Interviewer: The target is a Roadblock/LC7 domain-containing protein: MTINTAKLESILQNFVTGTSEVQGAALVSPDGLPLASSLPSEMDEERVSAMSAAMLSLGERIGSELSRGFLDRIYVEGEQGYGILTNCGEYAVLLVLASKAAKQGVLLLEIKRVIPELKSALDPIRKISGAYDESSQVDE

The starting nanobody, numbered sequentially along its chain, is: QLQLVESGGGLVQAGGSLRLSCTASGSTLVMGWFRQGPGKEREFVAYIVIFTGNTYYADSVKGRFTISRDNAKNTLYLQMNSLKSEDTAVYYCAALYVDGKLNIVWGKGTRVTVSS

A model of the two together, with the target as the first chain:
């Protein structure tokens, strides 16, 4: 059943194209499987997803073992840009890849803005029920 | 494709209890129970998020039903207490999982009949 992923892909694609200095985004399950992505063609979706899950696993371990709480966000800052992993609900995380020119404050605000859209599209009740009918939405 | 095998339905008197089981053949992100009463649309009952263990319930069943999971057996449970006639329905196990893409699978359902 692939129809439920089309909205996630659309949200990610609009986020990547509409946000300055964002080069790619991927939505990943905690066990490292891709849920949706908008990545440069040279990047391997499955490898990106596996690395995102490994980051999440270590971050959650740090949060629990060092009493930092549940993972909110991980920043990876490299010479060529940023990789930002953000909690996106209870069974997904969002990886955002951005160029070095990105202004971190603006990038963070844009990530915070897209998270609710992704969470709504990931809502387990809507996904499982198959009741996601765009004409019947009332309280978005 | 992921498979779900349900059991535990049956006839029970009002005020009684029943436990439903659902075993998944593989990894899932979310598992839950839905139900469809006679002449009604399928409605949400409860779900559990596998990664966090967090549980969620429809208002109509809060305090009476408990969803839980046995990780070792990969089995979802719905403990139903203080049953009422309006709980009569076919109960469906459902799971959200990844197999190349985000997918949904439903069990065949198990009938629960609550008699007065």
């Amino acid at each position: 059943m692939t129809i439920n992923t089309a909205k996630l892909e659309s949200i990610l694609q609009n986020f990547v194209t509409g946000t300055s200095e964002v080069q790619g985004a991927a939505l990943v399950s905690p066990d490292g499987l891709p849920l949706a992505s908008s990545l440069p063609s040279e990047m391997d979706e499955e490898r990106v997803s596996a690395m995102s899950a490994a980051m999440l696993s270590l971050g959650e371990r740090i949060g629990s073992e060092l009493s930092r709480g549940f993972l909110d966000r991980i920043y990876v800052e490299g010479e060529q840009g940023y990789g930002i992993l953000t909690n996106c609900g209870e069974y997904a995380v969002l990886l955002v890849l951005a160029s070095k020119a990105a202004k971190q404050g603006v990038l963070l605000l844009e990530i915070k803005r897209v998270i609710p859209e992704l969470k709504s599209a990931l809502d387990p009740i809507r996904k499982i029920s198959g009741a996601y009918d765009e004409s019947s939405q009332v309280d978005e | 494709q992921l498979q779900l095998v349900e059991s535990g339905g049956g006839l029970v008197q009002a005020g009684g209890s029943l436990r439903l089981s659902c075993t998944a053949s593989g990894s899932t992100l979310v598992m839950g129970w839905f139900r469809q009463g006679p002449g009604k649309e399928r409605e949400f009952v409860a779900y559990i998020v596998i990664f966090t263990g967090n549980t969620y319930y429809a208002d109509s069943v809060k305090g009476r039903f408990t969803i839980s999971r046995d990780n070792a057996k990969n089995t979802l449970y719905l403990q139903m207490n203080s049953l009422k006639s309006e709980d009569t329905a076919v109960y469906y196990c459902a799971a959200l999982y990844v197999d190349g893409k985000l997918n949904i699978v439903w069990g065949k359902g198990t009938r629960v009949t609550v008699s007065s």

All structures and binding outcomes here are computed, not measured.

The first design is Tyr47→Leu + Leu96→Asp + Leu102→Thr. Binder Tyr47 rests on target Pro124 and Ile125, Leu96 meets target Tyr91, and Leu102 only grazes the target. Is this a worse binder than the start?

Designer: Yes, it is predicted to bind far worse, with no reliable pose. Losing hydrophobic contact is a plausible cause, though no substitution can be singled out.

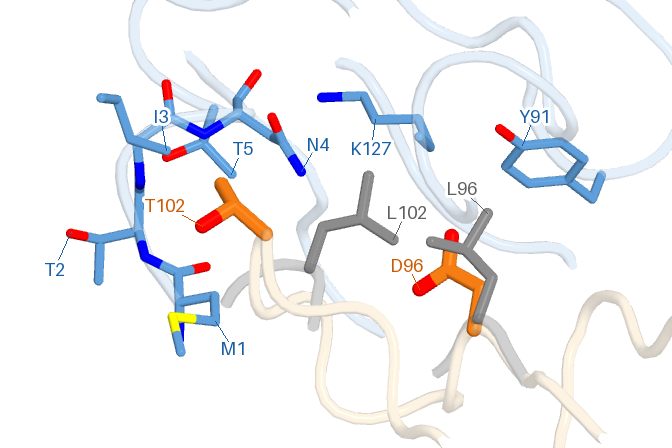
Leu102→Thr and Leu96→Asp are overlaid on the earlier pose, with old side chains gray, new ones orange, and target residues, including Tyr91 and Lys127, blue. Dashes in these pictures mark polar contacts in a single prediction; the text counts only contacts that most of the models share.

Interviewer: What is your verdict on Val30→Pro + Val49→Asp + Thr52→Lys? Binder Val30 touches target Tyr91 and Pro124, while Val49 contacts target Glu90 and Thr52 hydrogen-bonds to it.

Designer: Unfavourable; predicted binding falls sharply, and no convincing complex forms. Aspartate may repel Glu90, and proline may distort the binder's loop.

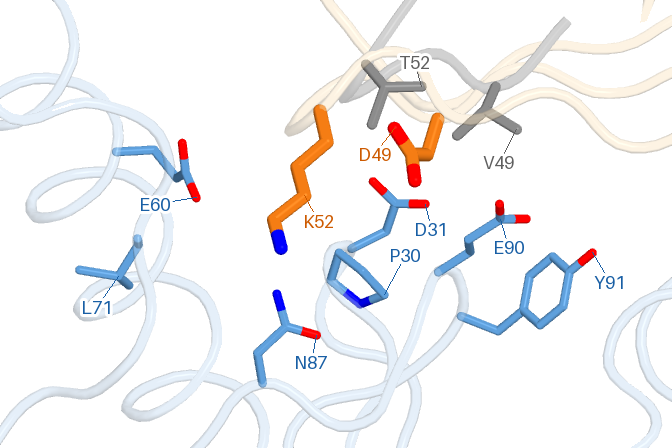
Thr52→Lys and Val49→Asp are shown with target Glu60, Glu90 and Tyr91.

Interviewer: Binder Ala94 touches target Ile128, Leu96 meets target Tyr91, and Gly100 skims target Pro34. Does Ala94→Tyr + Leu96→Phe + Gly100→Pro weaken or strengthen the grip?

Designer: It weakens the modelled grip. Tyr94 keeps the Ile128 contact, Phe96 reaches more of the target, and binder Lys101 gains a salt bridge to target Glu45, although binder Ile104 leaves target Lys127. These contacts don't readily explain the decline.

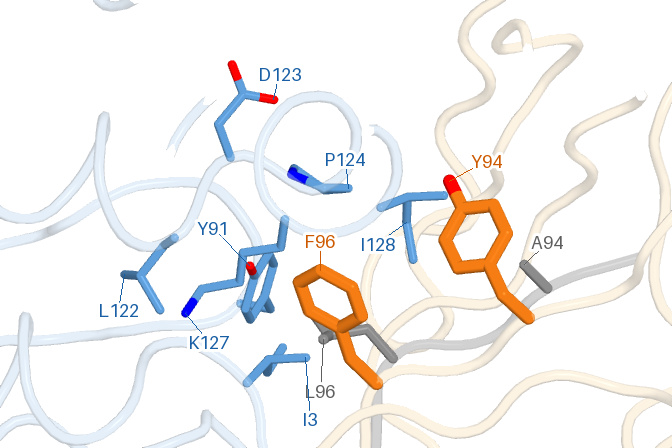
Leu96→Phe and Ala94→Tyr appear with target Tyr91, Pro124 and Ile128.

Interviewer: Rate Tyr56→Arg + Val98→Met. Binder Tyr56 hydrogen-bonds to target Glu90, and Val98 sits against target Leu33.

Designer: Harmful, by the prediction. Met98 adds target Leu35 and binder Tyr47 bonds to Glu90, but binder positions 52, 54 and 56 lose their hydrogen bonds to it. A positive charge apparently cannot replace well-placed donors.

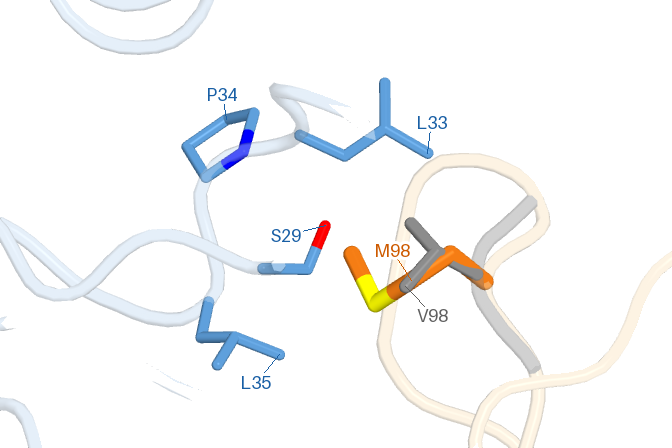
Val98→Met is shown with target Leu33 and Leu35.

Interviewer: Binder Ser27 and Asn103 have no lasting target contact. Does Ser27→Tyr + Asn103→Phe make the association less stable?

Designer: Yes, the computed association is less stable. Tyr27 hydrogen-bonds to target Asp31 and Phe103 meets target Thr2, but the pose shifts, separating binder Phe44 from target Ile125 and binder Ala94 from target Ile128. That lost helix packing probably outweighs the gains.

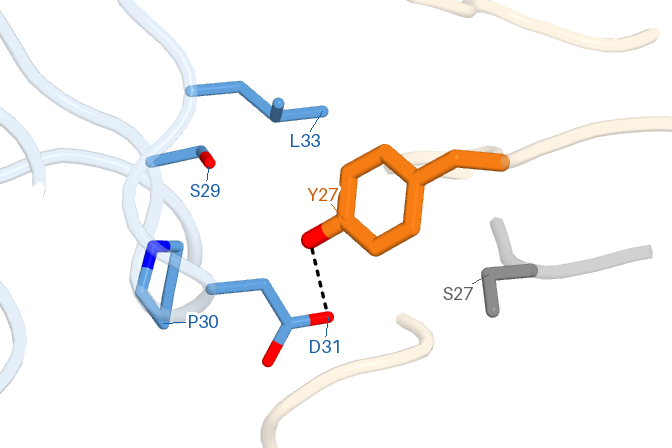
Ser27→Tyr appears with target Asp31 and Leu33.

Interviewer: Binder Phe51 lies on target Pro30, and Lys101 brushes target Thr2. Is the binder worse after Phe51→Tyr + Lys101→Ala?

Designer: No, it is expected to bind about the same. Tyr51 keeps Pro30, adds target Leu56 and hydrogen-bonds to target Glu60, while binder Ala94 loses target Ile128. These changes may cancel, and the start remains the best design so far.

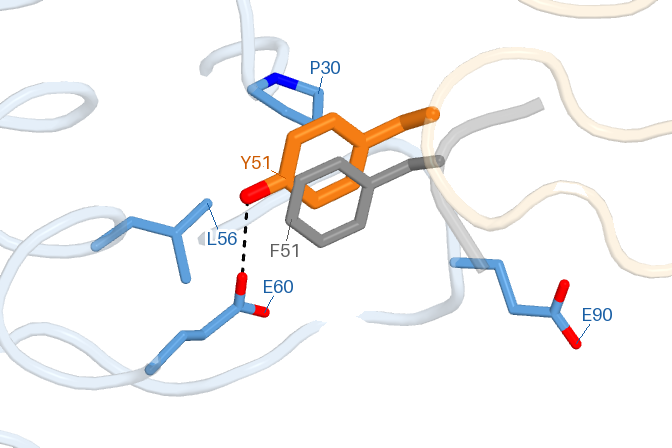
Phe51→Tyr is shown with target Pro30, Leu56 and Glu60.

Interviewer: What verdict would you give Tyr47→Thr + Ile104→Thr? Binder Tyr47 covers target Pro124 and Ile125, and Ile104 lies against target Lys127 and Ile128.

Designer: Unfavourable; predicted binding goes down. Thr47 hardly reaches that helix, and Thr104 contacts target Ile3 instead. Small, polar threonines probably cover the helix's nonpolar face poorly.

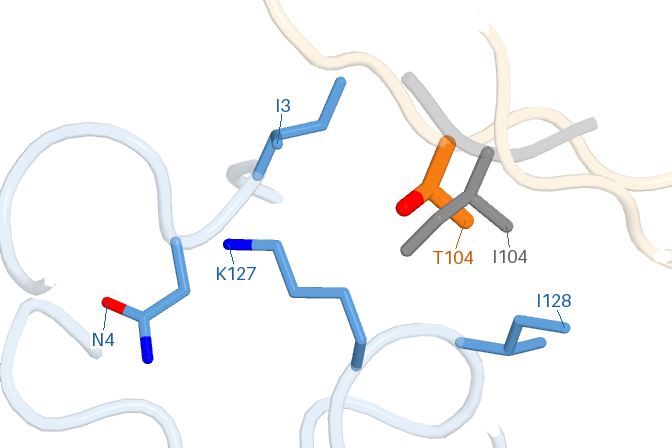
Ile104→Thr appears with target Ile3, Lys127 and Ile128.

Interviewer: Binder Val49 contacts target Glu90, and Lys101 only grazes target Thr2. Does Val49→Ile + Lys101→Gly weaken or strengthen the grip?

Designer: It strengthens the predicted grip, so both substitutions carry forward. Ile49 adds target Tyr91, and binder Leu96 gains target Pro124 and Ile128, though binder Thr52 loses its packing against Glu90. Gly101 makes only faint contact. Isoleucine may fill a gap, glycine may let its loop settle, or both.

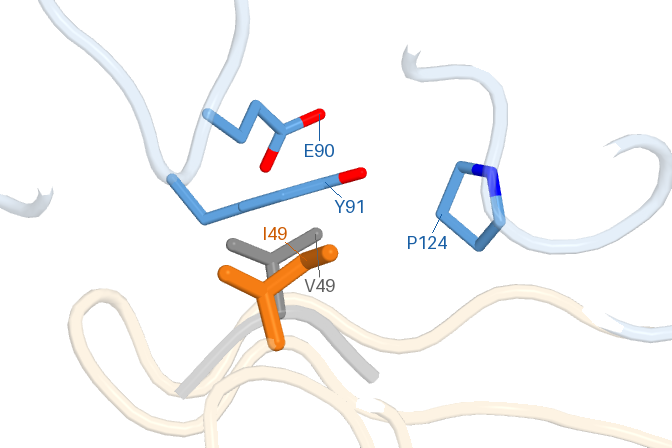
Val49→Ile is shown with target Glu90, Tyr91 and Pro124.

Interviewer: Rate Thr52→Phe + Asn103→Ser on that new design, where binder Thr52 lightly touches target Glu90 and Asn103 skims target Thr2 and Ile3.

Designer: Very harmful, in the model. Phe52 reaches target Leu56, Glu60 and Glu90, and Ser103 hydrogen-bonds to Thr2. However, binder Asn54 loses its bond to Glu90, and binder Leu96 leaves target Pro124 and Ile128. The bulky ring may disturb the fit around the glutamate.

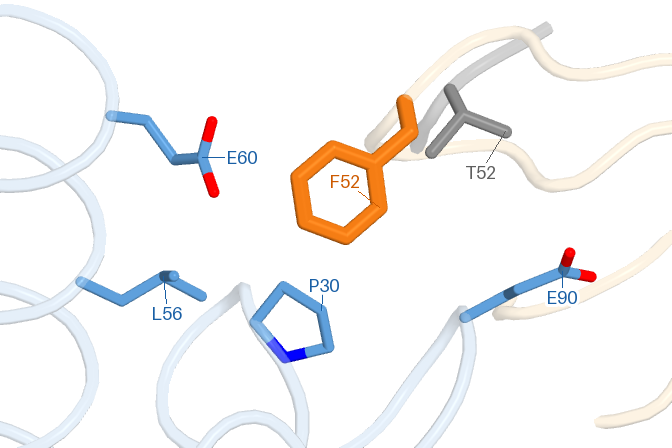
Thr52→Phe appears with target Leu56, Glu60 and Glu90.

Interviewer: Does Tyr47→Phe + Gly101→Lys destabilize the association? Binder Tyr47 rests on target Pro124 and Ile125, and Gly101 brushes target Thr5, Pro34 and Leu35.

Designer: Yes, predicted stability drops. Phe47 keeps both partners and Lys101 settles against Thr5, so the contacts offer no clear explanation. Either the tyrosine hydroxyl or glycine's flexibility could matter.

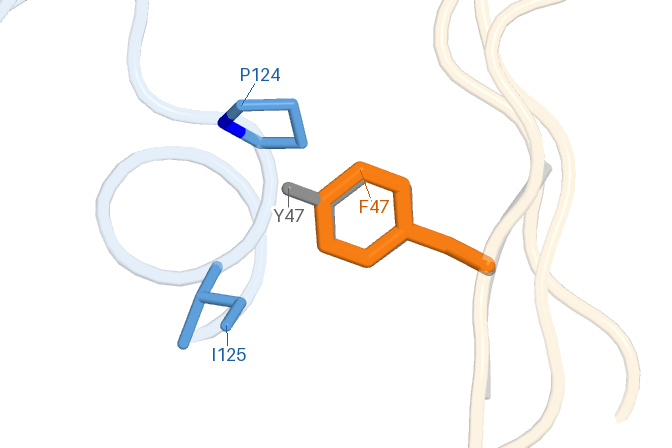
Tyr47→Phe is shown with target Pro124 and Ile125.

Interviewer: Binder Leu96 now sits among target Tyr91, Pro124, Lys127 and Ile128, while Gly101 has only glancing contacts. Is Leu96→Asp + Gly101→Arg worse than the best design so far?

Designer: Yes, it is predicted to bind far worse, without a dependable pose. Both designs containing Asp96 end this way, which suggests that burying a charge in this largely nonpolar patch is costly, although neither changes that position alone.

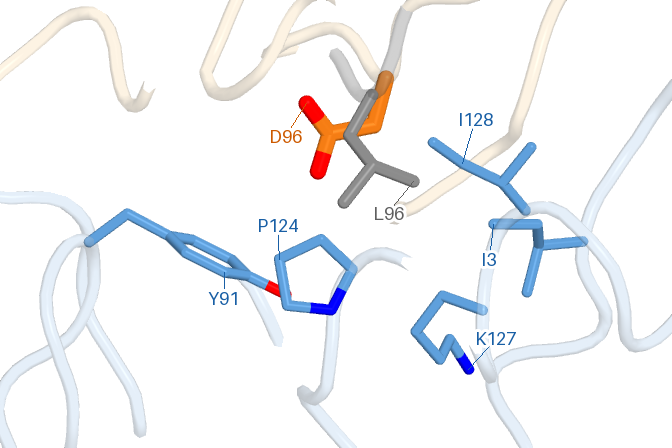
Leu96→Asp is overlaid on the earlier pose with target Tyr91, Pro124, Lys127 and Ile128.

Interviewer: Your verdict on Leu29→Val + Tyr47→Met? Binder Leu29 touches target Tyr91, and Tyr47 still covers target Pro124 and Ile125.

Designer: Unfavourable; computed binding goes down. Both replacements keep the same partners, leaving the cause unclear. Every design that replaces Tyr47 fares worse, hinting that tyrosine fits best, but each carries other substitutions too.

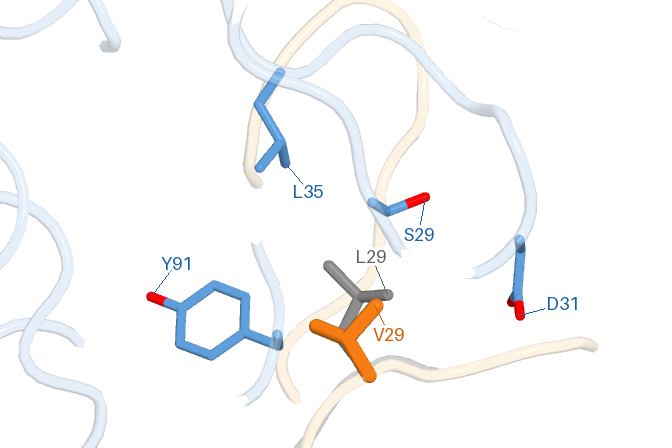
Leu29→Val appears with target Ser29 and Tyr91.

Interviewer: Binder Leu102 loosely borders target residues including Leu8, Leu35 and Lys127, and Ile104 contacts target Ile3 and Ile128. Does Leu102→Ile + Ile104→Ala loosen or tighten the grip?

Designer: It tightens the modelled grip, and both substitutions are kept. Ile102 presses against Leu35 and Lys127 and makes backbone hydrogen bonds with target Thr2 and Thr5, while Ala104 makes little contact. Shrinking position 104 may give position 102 room to seat.

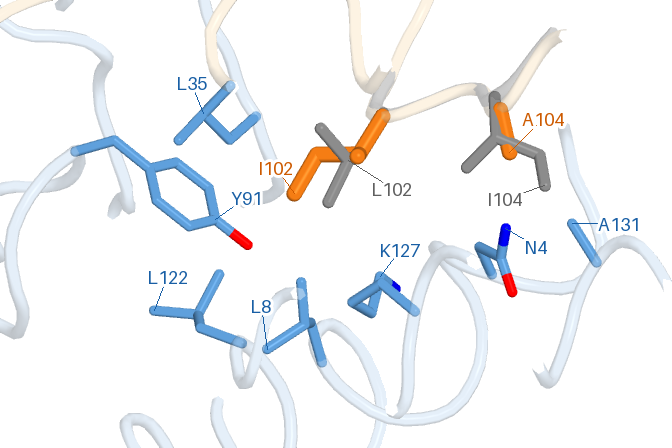
Leu102→Ile and Ile104→Ala are shown with target Leu35, Lys127 and Ala131.

Interviewer: Rate Phe51→Ile + Thr52→Asn + Ile102→Leu. Binder Phe51 lies on target Pro30, Thr52 hydrogen-bonds to target Glu90, and Ile102 has the contacts you just described.

Designer: Beneficial, by the prediction, making this the best design so far. Ile51 keeps Pro30 and Asn52 keeps the Glu90 bond. Leu102 nestles among target Leu8, Leu35, Tyr91 and Lys127, pairing its backbone with that of Leu35, and binder Ala104 gains target Ile128. Leucine may fit better now that position 104 is small, but the credit belongs to the set.

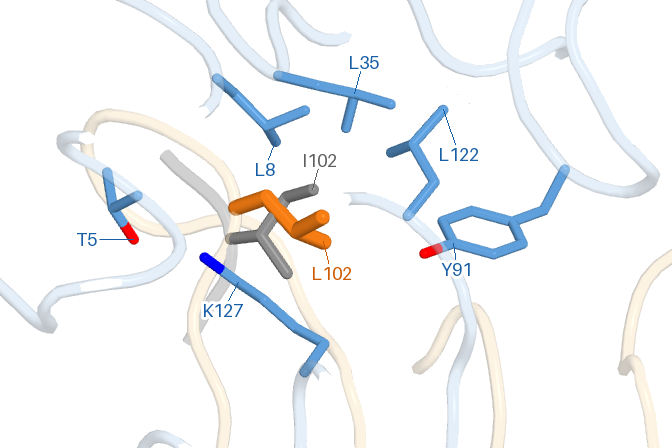
Ile102→Leu appears with target Leu8, Leu35, Tyr91 and Lys127.

Interviewer: Binder Tyr56 hydrogen-bonds to target Glu90, and Val98 touches target Leu33. Does Tyr56→Asn + Val98→Met make the association less stable?

Designer: Yes, much less stable in the model. Asn56 has no steady contact, binder Asn52 and Asn54 lose their Glu90 bonds, and binder Leu102 leaves target Leu8. Again Met98 adds target Leu35 and binder Tyr47 bonds to Glu90. Tyr56 probably organizes the donors around the glutamate, but both its replacements come with Met98, which may share the blame.

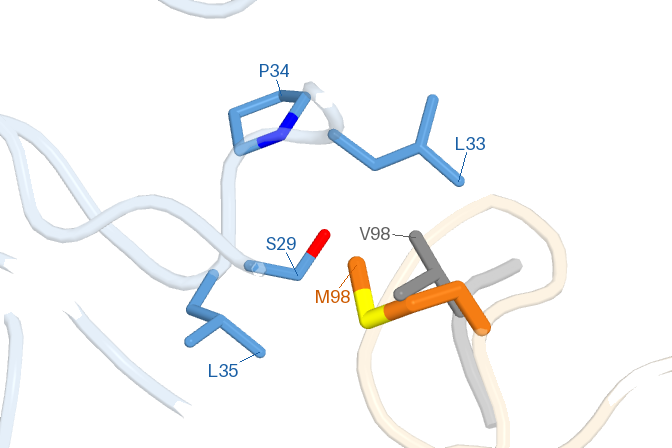
Val98→Met is shown with target Leu33, Pro34 and Leu35.

Interviewer: Which design is best overall?

Designer: The one carrying Val49→Ile + Phe51→Ile + Thr52→Asn + Lys101→Gly + Ile104→Ala, predicted to bind far better than the start: QLQLVESGGGLVQAGGSLRLSCTASGSTLVMGWFRQGPGKEREFVAYIIIINGNTYYADSVKGRFTISRDNAKNTLYLQMNSLKSEDTAVYYCAALYVDGGLNAVWGKGTRVTVSS

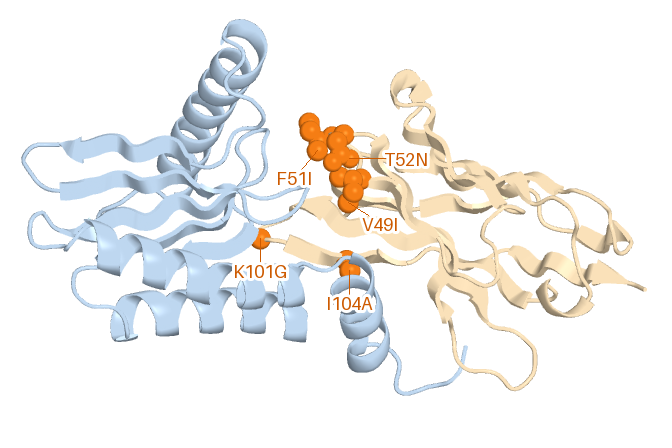
The whole final complex has the target in pale blue, the binder in pale orange, and side chains that differ from the start as orange spheres.

Interviewer: What does this target want from a binder?

Designer: The predictions favor aromatic and nonpolar cover for the target helix bearing Pro124, Ile125 and Ile128, supplied by binder Phe34, Phe44, Tyr47, Leu96 and Trp106, with small alanines at 94 and 104. Around target Tyr91 they favor aliphatic side chains at binder positions 29, 30, 49, 96 and 102, with Leu102 also pairing with the target strand at Leu35. Target Glu90 is best served by neutral hydrogen-bond donors, here binder Asn52, Asn54 and Tyr56.

They disfavor designs with aspartate at binder position 49 or 96, a large residue at 52, or replacements for Tyr47 or Tyr56, bearing in mind that these all come in combinations. New contacts at the edge are not expected to pay off when they cost the helix packing or the bonds to Glu90.